The target is a 2'-5' RNA ligase family protein from Actinomycetes.

Target sequence: MTRPSTSAPWPGHSALVVPVPELERLVRARHEHYDPAYRSTDPRFAHAHITVLAPFIGPDDLLKADPVITHIASQTMAFDYELTRVATFPNGIIHVVPEPAGRFRELTAALSRAFPRFVPYAGIFGPGPESIVPHLTVDAVGPDVDELVVRRWVQPLMPVRARAERLQLSWYEPNACRTLRSWLLSRG

Starting binder sequence: MRRKFMLIKISEDNYVLRIRRSASEEEILRIIEEVLKKFPDFEPYEVDFDITPFFIFIELKRRR

Modelled complex:
């Protein structure tokens, strides 16, 4: 069953993410390296992030989705995590691993239950939110980039002690990457 | 100058085609068609751009 489609939307797509400002400069530089059109001028935009749910809604659906996401965020305590090591997925995506992963998986699970039409990562990690591997993408294997190179880039920044404090809906469109909405997690 | 796509073997039954998103829609479809001619027993599945916003990933899985 083939799904290459000229009807696929080519202005953009979205992801629901947790921003990781500690790695923002590095990841923004990689976006600019590959395609300057994907470097955002929005100061709230998180080039560096951990995705909680993608693919997700378009801008026209935000009004309807907002109260649901607001509720989930209000029920989710902000949490600490660390970024300590680099790994590579079989598809060549080189990423930094957040630990512990459980709170990220719980957040994906809650959002997936609320938005059952949106399967996390189109199912690439397997069925259900417990199969999700939370990660911060830095780059992909290519002629000039491998895991060893990425380890060298991130080493001066690690270990990173970070806190997940908000969800953001990021919109990716050439020359118009931006944050559509932000929600604070509960501070208890 | 830079290649517009890359084909990555995962297993005998699974490949990943990575295409730069800056390519036009027409060019992307042409690349997919060209690659699929070499893999007649495989079906393509688009993977979401969230992984890297500047690449499109197409998973090629052997039909069963």
């Amino acid at each position: 069953m083939t799904r290459p489609s000229t009807s696929a939307p080519w202005p953009g797509h979205s992801a629901l993410v947790v921003p990781v400002p500690e790695l923002e400069r590095l990841v923004r530089a990689r976006h600019e390296h590959y395609d300057p059109a994907y470097r955002s001028t929005d100061p709230r935009f998180a080039h560096a992030h951990i995705t909680v749910l993608a693919p997700f809604i378009g801008p026209d659906d935000l009004l309807k989705a907002d109260p649901v996401i607001t509720h989930i965020a209000s029920q989710t305590m902000a949490f600490d995590y660390e970024l300590t090591r680099v790994a590579t997925f079989p598809n060549g995506i080189i990423h930094v691993v957040p630990e512990p992963a459980g709170r990220f998986r719980e957040l994906t699970a809650a959002l997936s239950r609320a938005f059952p039409r949106f399967v996390p990562y189109a199912g690439i990690f397997g069925p259900g939110p417990e199969s999700i591997v939370p990660h911060l993408t830095v780059d992909a294997v290519g002629p000039d980039v491998d895991e060893l190179v990425v380890r060298r880039w991130v080493q001066p920044l690690m270990p990173v002690r970070a806190r997940a404090e908000r969800l953001q809906l990021s919109w990716y469109e050439p020359n118009a990457c931006r944050t559509l909405r932000s929600w604070l997690l509960s501070r208890g | 100058m830079r290649r517009k796509f890359m084909l990555i073997k995962i297993s005998e039954d699974n490949y990943v085609l990575r295409i730069r998103r800056s390519a036009s829609e027409e060019e992307i479809l042409r690349i997919i068609e060209e690659v699929l001619k070499k893999f007649p027993d495989f079906e393509p599945y688009e993977v979401d751009f969230d992984i890297t916003p500047f690449f499109i990933f197409i998973e090629l899985k052997r039909r069963r």

All structures and binding effects described here come from computational prediction, and none has been measured.

The first mutant, L29K, leaves predicted binding essentially unchanged. Leu29, in the binder's helix, only grazes target Pro4, and lysine finds no lasting partner. A side chain with so little part in the interface can apparently take a charge without consequence. The starting design remains the parent sequence.

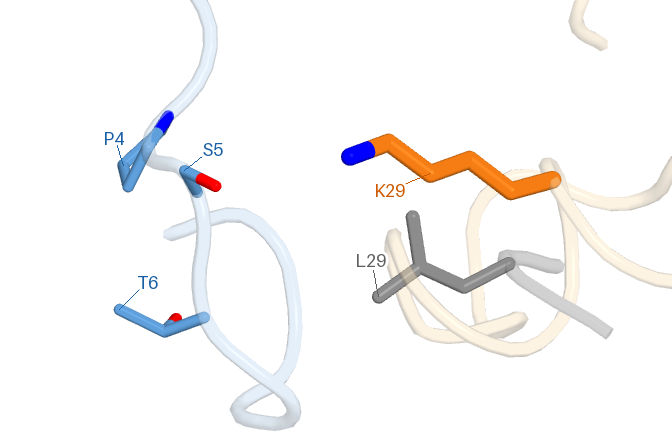
L29K is shown near target Pro4, Ser5 and Thr6, with the old side chain in gray, the new one in orange and target residues in blue. Each close-up shows one of several predicted models, with close polar atoms joined by dashes; only those that persist from model to model count as bonds in the text.

With F54L and F57E together, the modelled interaction is about as strong as before. Leucine at binder loop position 54 rests against the same target rings as phenylalanine: His31, Tyr34 and Tyr38. Glutamate at strand position 57 largely gives up the packing on target Ile93, while binder Phe49 picks up target Phe89 and Asn91. Position 54 may not need an aromatic ring if it stays hydrophobic, although the paired changes could offset each other. Neither is kept.

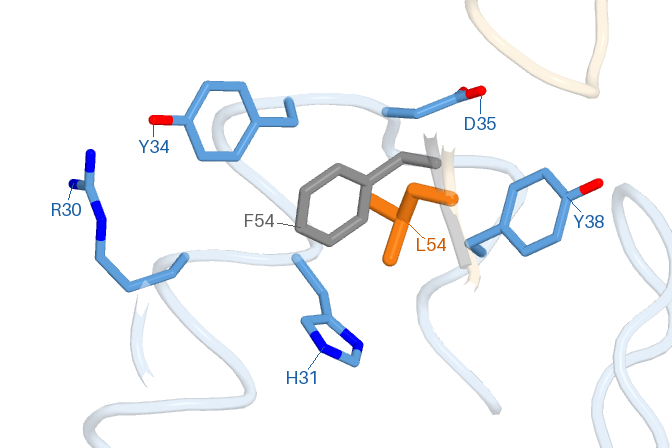
F54L is shown with target Arg30, His31, Tyr34, Asp35 and Tyr38.

The mutant carrying R18M, E25F and P53V is a poorer predicted binder. In the parent sequence, Arg18 hydrogen-bonds to the backbone of target Val141, Glu25 brushes target Thr6, and Pro53 sits against target His31, Tyr38 and Tyr172. Methionine cannot supply arginine's hydrogen bond, and valine lacks proline's ring. However, the mutant has no reliably predicted placement on the target, so its contacts cannot be read or the loss assigned to one mutation.

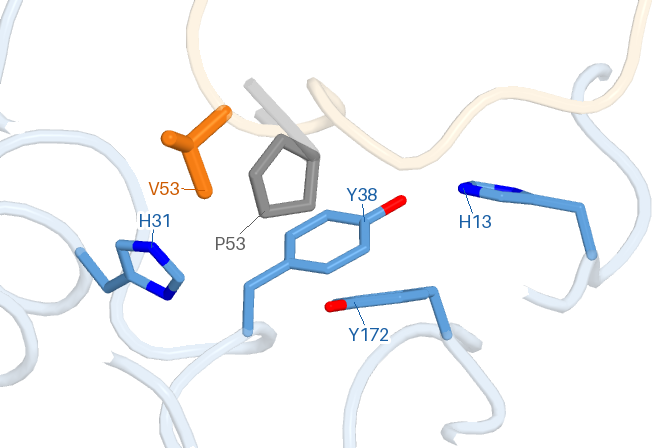
P53V is shown with target His13, His31, Tyr38 and Tyr172.

T52M is predicted to strengthen binding greatly. Thr52, in a binder loop, scarcely reaches target Ile93 and Thr137, whereas methionine packs against target Tyr34, Asp139 and Ala140. Binder Phe54 also gains contact with target Asp35, and binder Glu59 with target Asn91. The long, flexible, nonpolar side chain probably fills space that threonine leaves empty. This mutant becomes the parent sequence.

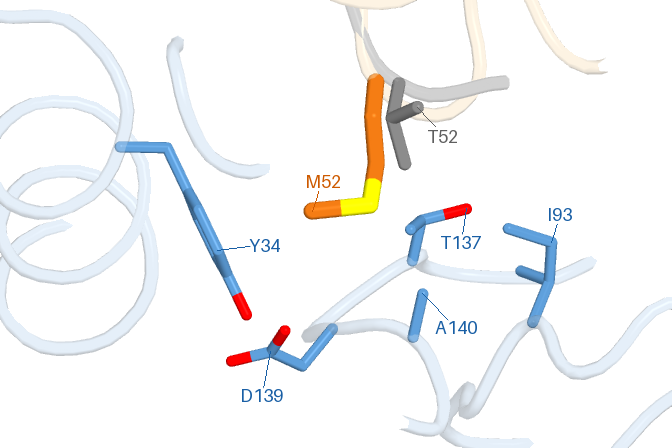
T52M is shown with target Tyr34, Ile93, Thr137, Asp139 and Ala140.

By the model, F54P is less likely to bind. Proline still touches the target's helical residues His31, Tyr34 and Tyr38, but not Asp35. Binder Ile8 loses target Val141, despite new packing by binder Ile10 and Arg21 elsewhere. Proline offers less surface than phenylalanine or leucine, and placing it directly after binder Pro53 may overconstrain the loop.

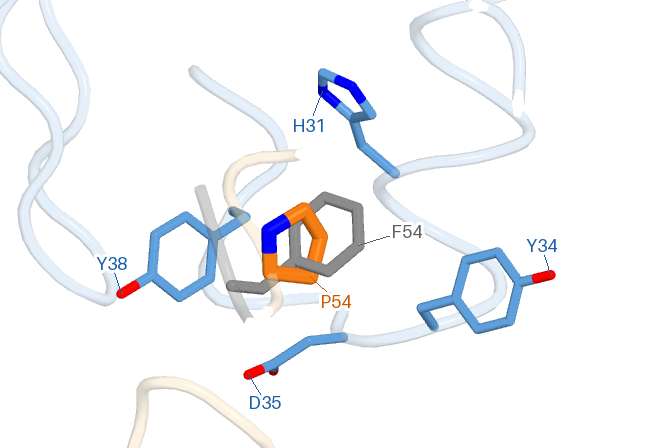
F54P is shown with target His31, Tyr34, Asp35 and Tyr38.

Combining M52K with F57Q is expected to reduce affinity sharply. Lys52 forms a salt bridge with target Asp139 and touches Thr137, but abandons methionine's packing on Tyr34 and Ala140. Gln57 trades packing on target Ile93 and Ala140 for a hydrogen bond to the backbone of Asn91. Polar groups must shed water to enter an interface, and these new bonds may not repay that cost and the lost nonpolar contact. The earlier tolerance of F57E points tentatively to position 52, but neither mutation is isolated.

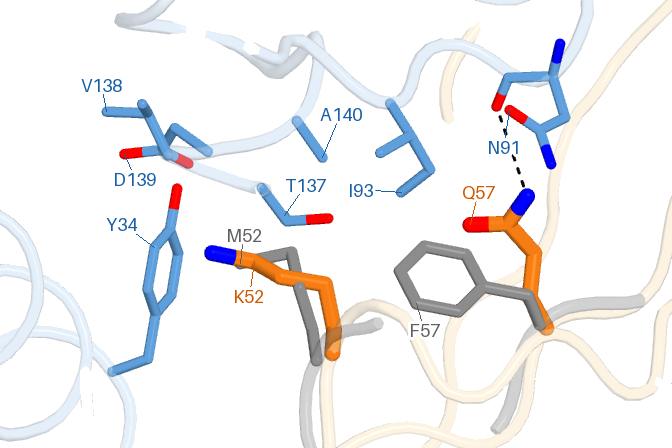
M52K and F57Q are shown with target Tyr34, Asn91, Ile93, Thr137, Val138, Asp139 and Ala140.

The modelled interaction gets weaker with P44K, D50Y and E59S. Binder Asp50, in the same loop as Met52, lies against target Ala15 and Ala54 and hydrogen-bonds to target Thr51. Tyrosine instead meets target Asn91, Tyr121 and Ile124, and the binder shifts on the target. The strand mutations at binder positions 44 and 59 remove contacts with target Pro4 and Asn91, respectively. Tyrosine may be too bulky for aspartate's site, though all three mutations could contribute.

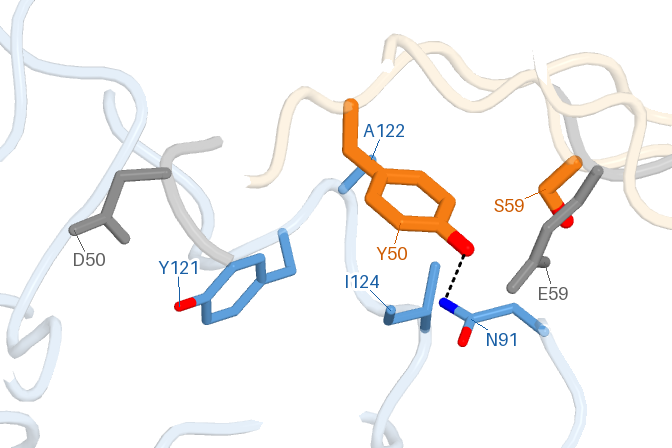
D50Y and E59S are shown with target Asn91, Tyr121, Ala122 and Ile124, with the old binder superimposed on the new pose.

L29E makes no appreciable difference to predicted affinity. Neither leucine nor glutamate holds a contact with the target here, and the loss of binder Ile28's packing on target Trp10 has no evident cost. Position 29 thus seems indifferent to either charge. The parent sequence still carries only T52M.

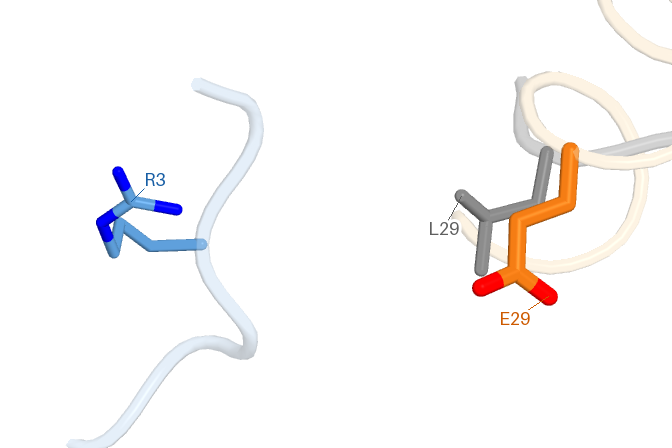
L29E is shown with target Arg3.

Together, I10M and M52P are predicted to weaken binding. On the binder's first strand, Met10 settles against target Gly92, which isoleucine only skims. Pro52 touches target Thr137 but loses Tyr34, Asp139 and Ala140, and binder Ile51 comes away from target Ile93. Proline's short reach is a plausible cause, consistent with the advantage of methionine over threonine, but an effect of I10M cannot be excluded.

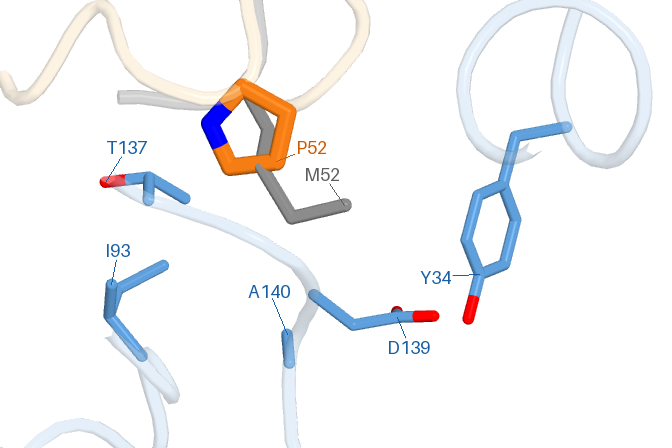
M52P is shown with target Tyr34, Ile93, Thr137, Asp139 and Ala140.

M1F, I10N and N14S give a poorer predicted binder. Binder position 1 has no persistent target contact with either residue. Asn10, like isoleucine, only approaches the target loop at Pro90 and Asn91, and Ser14 loses asparagine's faint contact with Pro90. Farther away, binder Glu46, Phe57 and Glu59 each lose packing. The mutated residues' own contacts explain little, although a polar residue at position 10 might unsettle the binder's sheet.

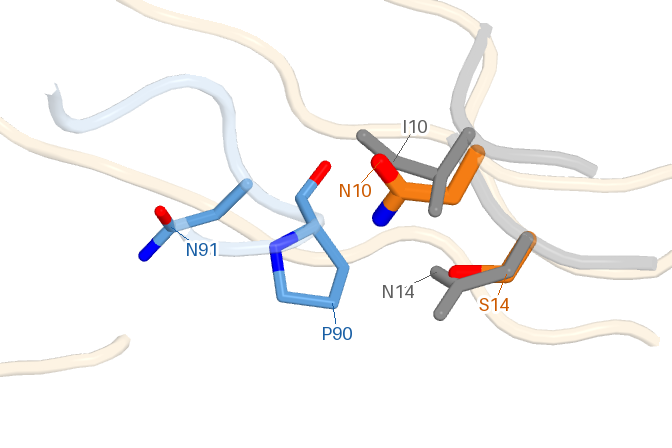
I10N and N14S are shown with target Pro90 and Asn91, with the old binder superimposed on the new pose.

F54D is expected to reduce affinity. Aspartate retains contact with target Asp35 and Tyr38 but loses His31 and Tyr34, and it puts a negative charge beside that of Asp35. Repulsion and poorer coverage of the aromatic patch probably both count against it.

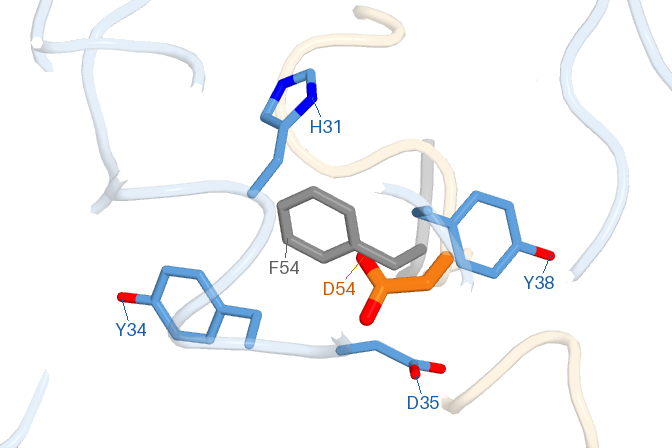
F54D is shown with target His31, Tyr34, Asp35 and Tyr38.

Predicted binding also weakens with P53A. Alanine keeps target Tyr38 and Tyr172 but no longer reaches His31. Proline's ring both packs against aromatic side chains and restricts the backbone, so the loop may be losing shape as well as contact.

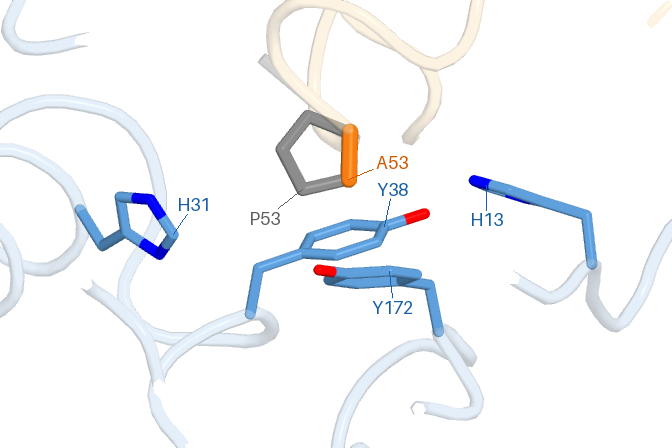
P53A is shown with target His13, His31, Tyr38 and Tyr172.

The P53I mutant is less likely to bind than the parent sequence, according to the model. Isoleucine touches target His31, Tyr38 and Tyr172 just as proline does, so the contacts alone do not explain the result. Taken with alanine and the earlier valine-containing mutant, it suggests that proline's particular shape or rigidity matters more than hydrophobic bulk.

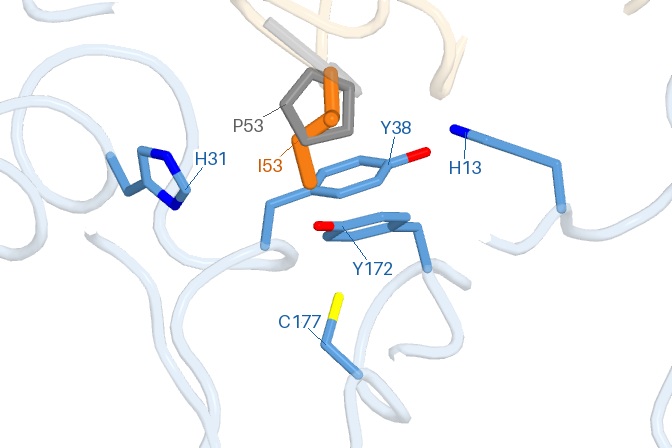
P53I is shown with target His13, His31, Tyr38, Tyr172 and Cys177.

With N14F and V47I, the modelled interaction gets much stronger. Phe14, on the binder's second strand, packs against target Pro90 and Asn91, where asparagine hardly makes contact. Ile47 keeps valine's loop contact with target Ile124, using a slightly larger side chain. Binder Arg21 gains hydrogen bonds to target His13 and the Pro11 backbone, and binder Tyr45 gains one to the backbone of target Ala122. Added nonpolar surface may seat the whole binder better, though the share of each mutation is unknown. Both join T52M in the parent sequence.

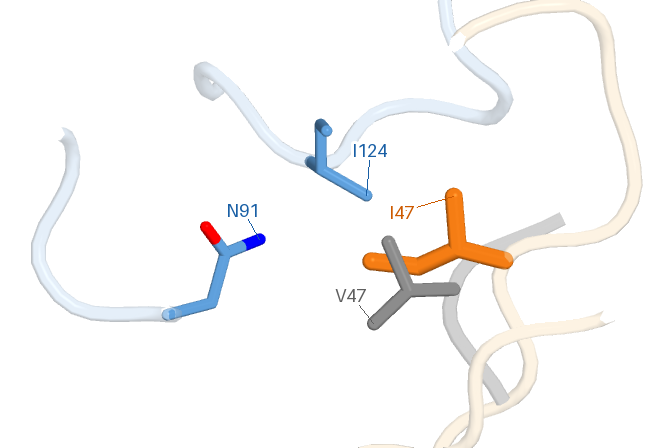
V47I is shown with target Asn91 and Ile124.

The pair F14H and F54H is predicted to weaken binding. His14 makes only glancing contact with target Pro90 and Asn91. His54 keeps target His31, Tyr34 and Tyr38 but loses Asp35, and binder Arg21 loses its hydrogen bonds to target Pro11 and His13. Histidine is aromatic but smaller and more polar than phenylalanine, so a ring alone may be insufficient at one or both sites.

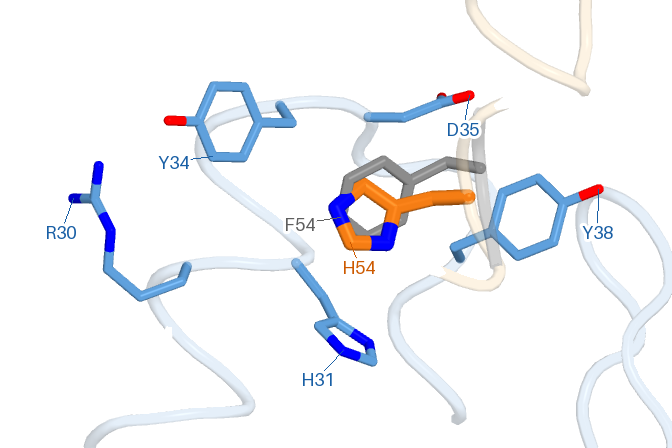
F54H is shown with target Arg30, His31, Tyr34, Asp35 and Tyr38.

R21Y, S22Q and F49R make a far poorer predicted binder. In the binder's loop, Arg21 packs on and around target Trp10, Pro11 and His13 and hydrogen-bonds to the latter two, while tyrosine keeps only the packing on His13. Gln22 gains a hydrogen bond to target Tyr38 and contact with Pro174. Arg49 leaves phenylalanine's partners, target Pro55 and Tyr121, for Thr6. The binder shifts, and its Ala23, Glu25 and Ile28 all lose target Trp10. Disrupting two separate anchoring regions probably outweighs what glutamine adds.

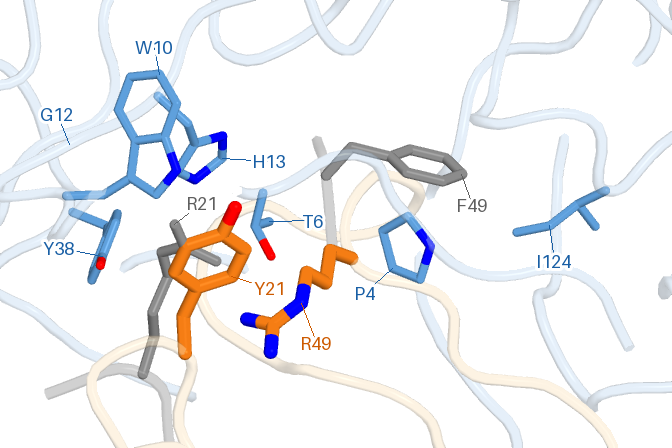
R21Y and F49R are shown with target Pro4, Thr6, Trp10, Gly12, His13, Tyr38 and Ile124.

Introduced into the current parent sequence, L29E again leaves expected affinity about level. Leucine brushes target Met1, and glutamate brushes target Arg3 without forming a salt bridge. Opposite charges evidently need more than a passing approach to help. The mutation is not retained.

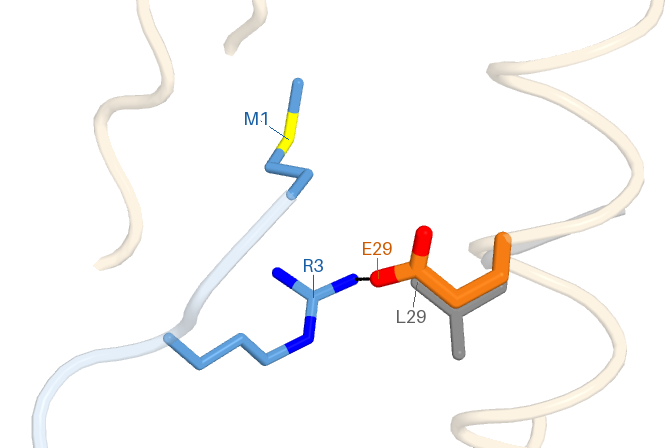
L29E is shown with target Met1 and Arg3.

R20K, I51D and F55Q together are expected to enhance affinity. Binder Ile51 packs on target Ile93; aspartate preserves that contact and adds packing and hydrogen bonds with target His135 and Thr137. On the binder's strands, Lys20 gives up arginine's hydrogen bond to the backbone of target Tyr34, and Gln55 gives up most of phenylalanine's contact with that residue. Binder Arg18 hydrogen-bonds to the backbone of target Val141, while binder Phe14 loses target Pro90. Asp51 is the likeliest source of the gain, since its carboxylate finds well-placed partners, but it is not tested alone. All three mutations are kept.

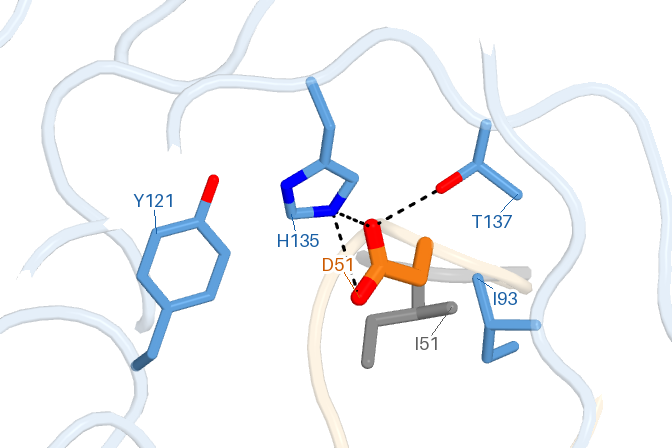
I51D is shown with target Ile93, Tyr121, His135 and Thr137.

This mutant is the best design overall and a far better predicted binder than the start, with a confidently modelled interface. It carries N14F, R20K, V47I, I51D, T52M and F55Q.

Final binder sequence: MRRKFMLIKISEDFYVLRIKRSASEEEILRIIEEVLKKFPDFEPYEIDFDDMPFQIFIELKRRR

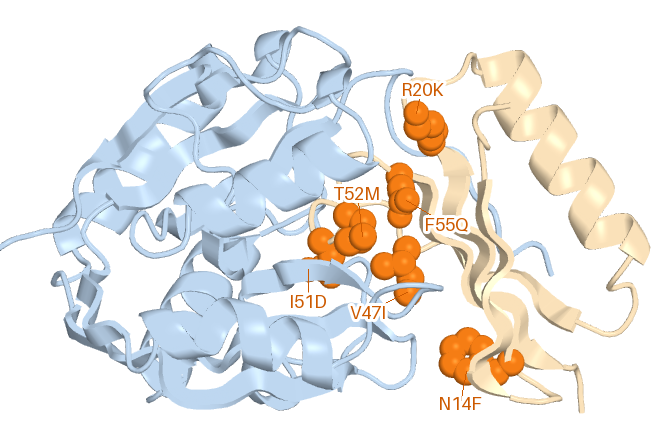
The final complex is shown with the target in pale blue, the binder in pale orange and the side chains that differ from the start as orange spheres.

The predictions favor a binder whose loop at positions 50 to 54 carries the center of the interface. In the final model, binder Asp50 hydrogen-bonds to target His49 and Thr51, and binder Asp51 to target His135 and Thr137, so short acidic side chains suit this polar region. Position 52 favors a long nonpolar residue, with methionine reaching target Ile93, Asp139 and Ala140, and this is the only gain traced to a single mutation. Position 53 favors proline, against target His31 and Tyr172. Position 54 favors phenylalanine, or possibly leucine, against target His31, Tyr34 and Tyr38.

Around that loop, with less direct evidence, the models favor binder Phe14 against target Asn91, binder Ile47 and Phe49 against target Ile124 and Tyr121, and binder Arg21 at target Trp10 and His13. Binder position 29 tolerates either charge. The predictions argue against replacing Pro53, putting proline or a negative charge at position 54 and, more tentatively, enlarging position 50 or giving position 52 a short or charged side chain. Polar residues appear most useful where they find hydrogen-bond partners without sacrificing important nonpolar packing.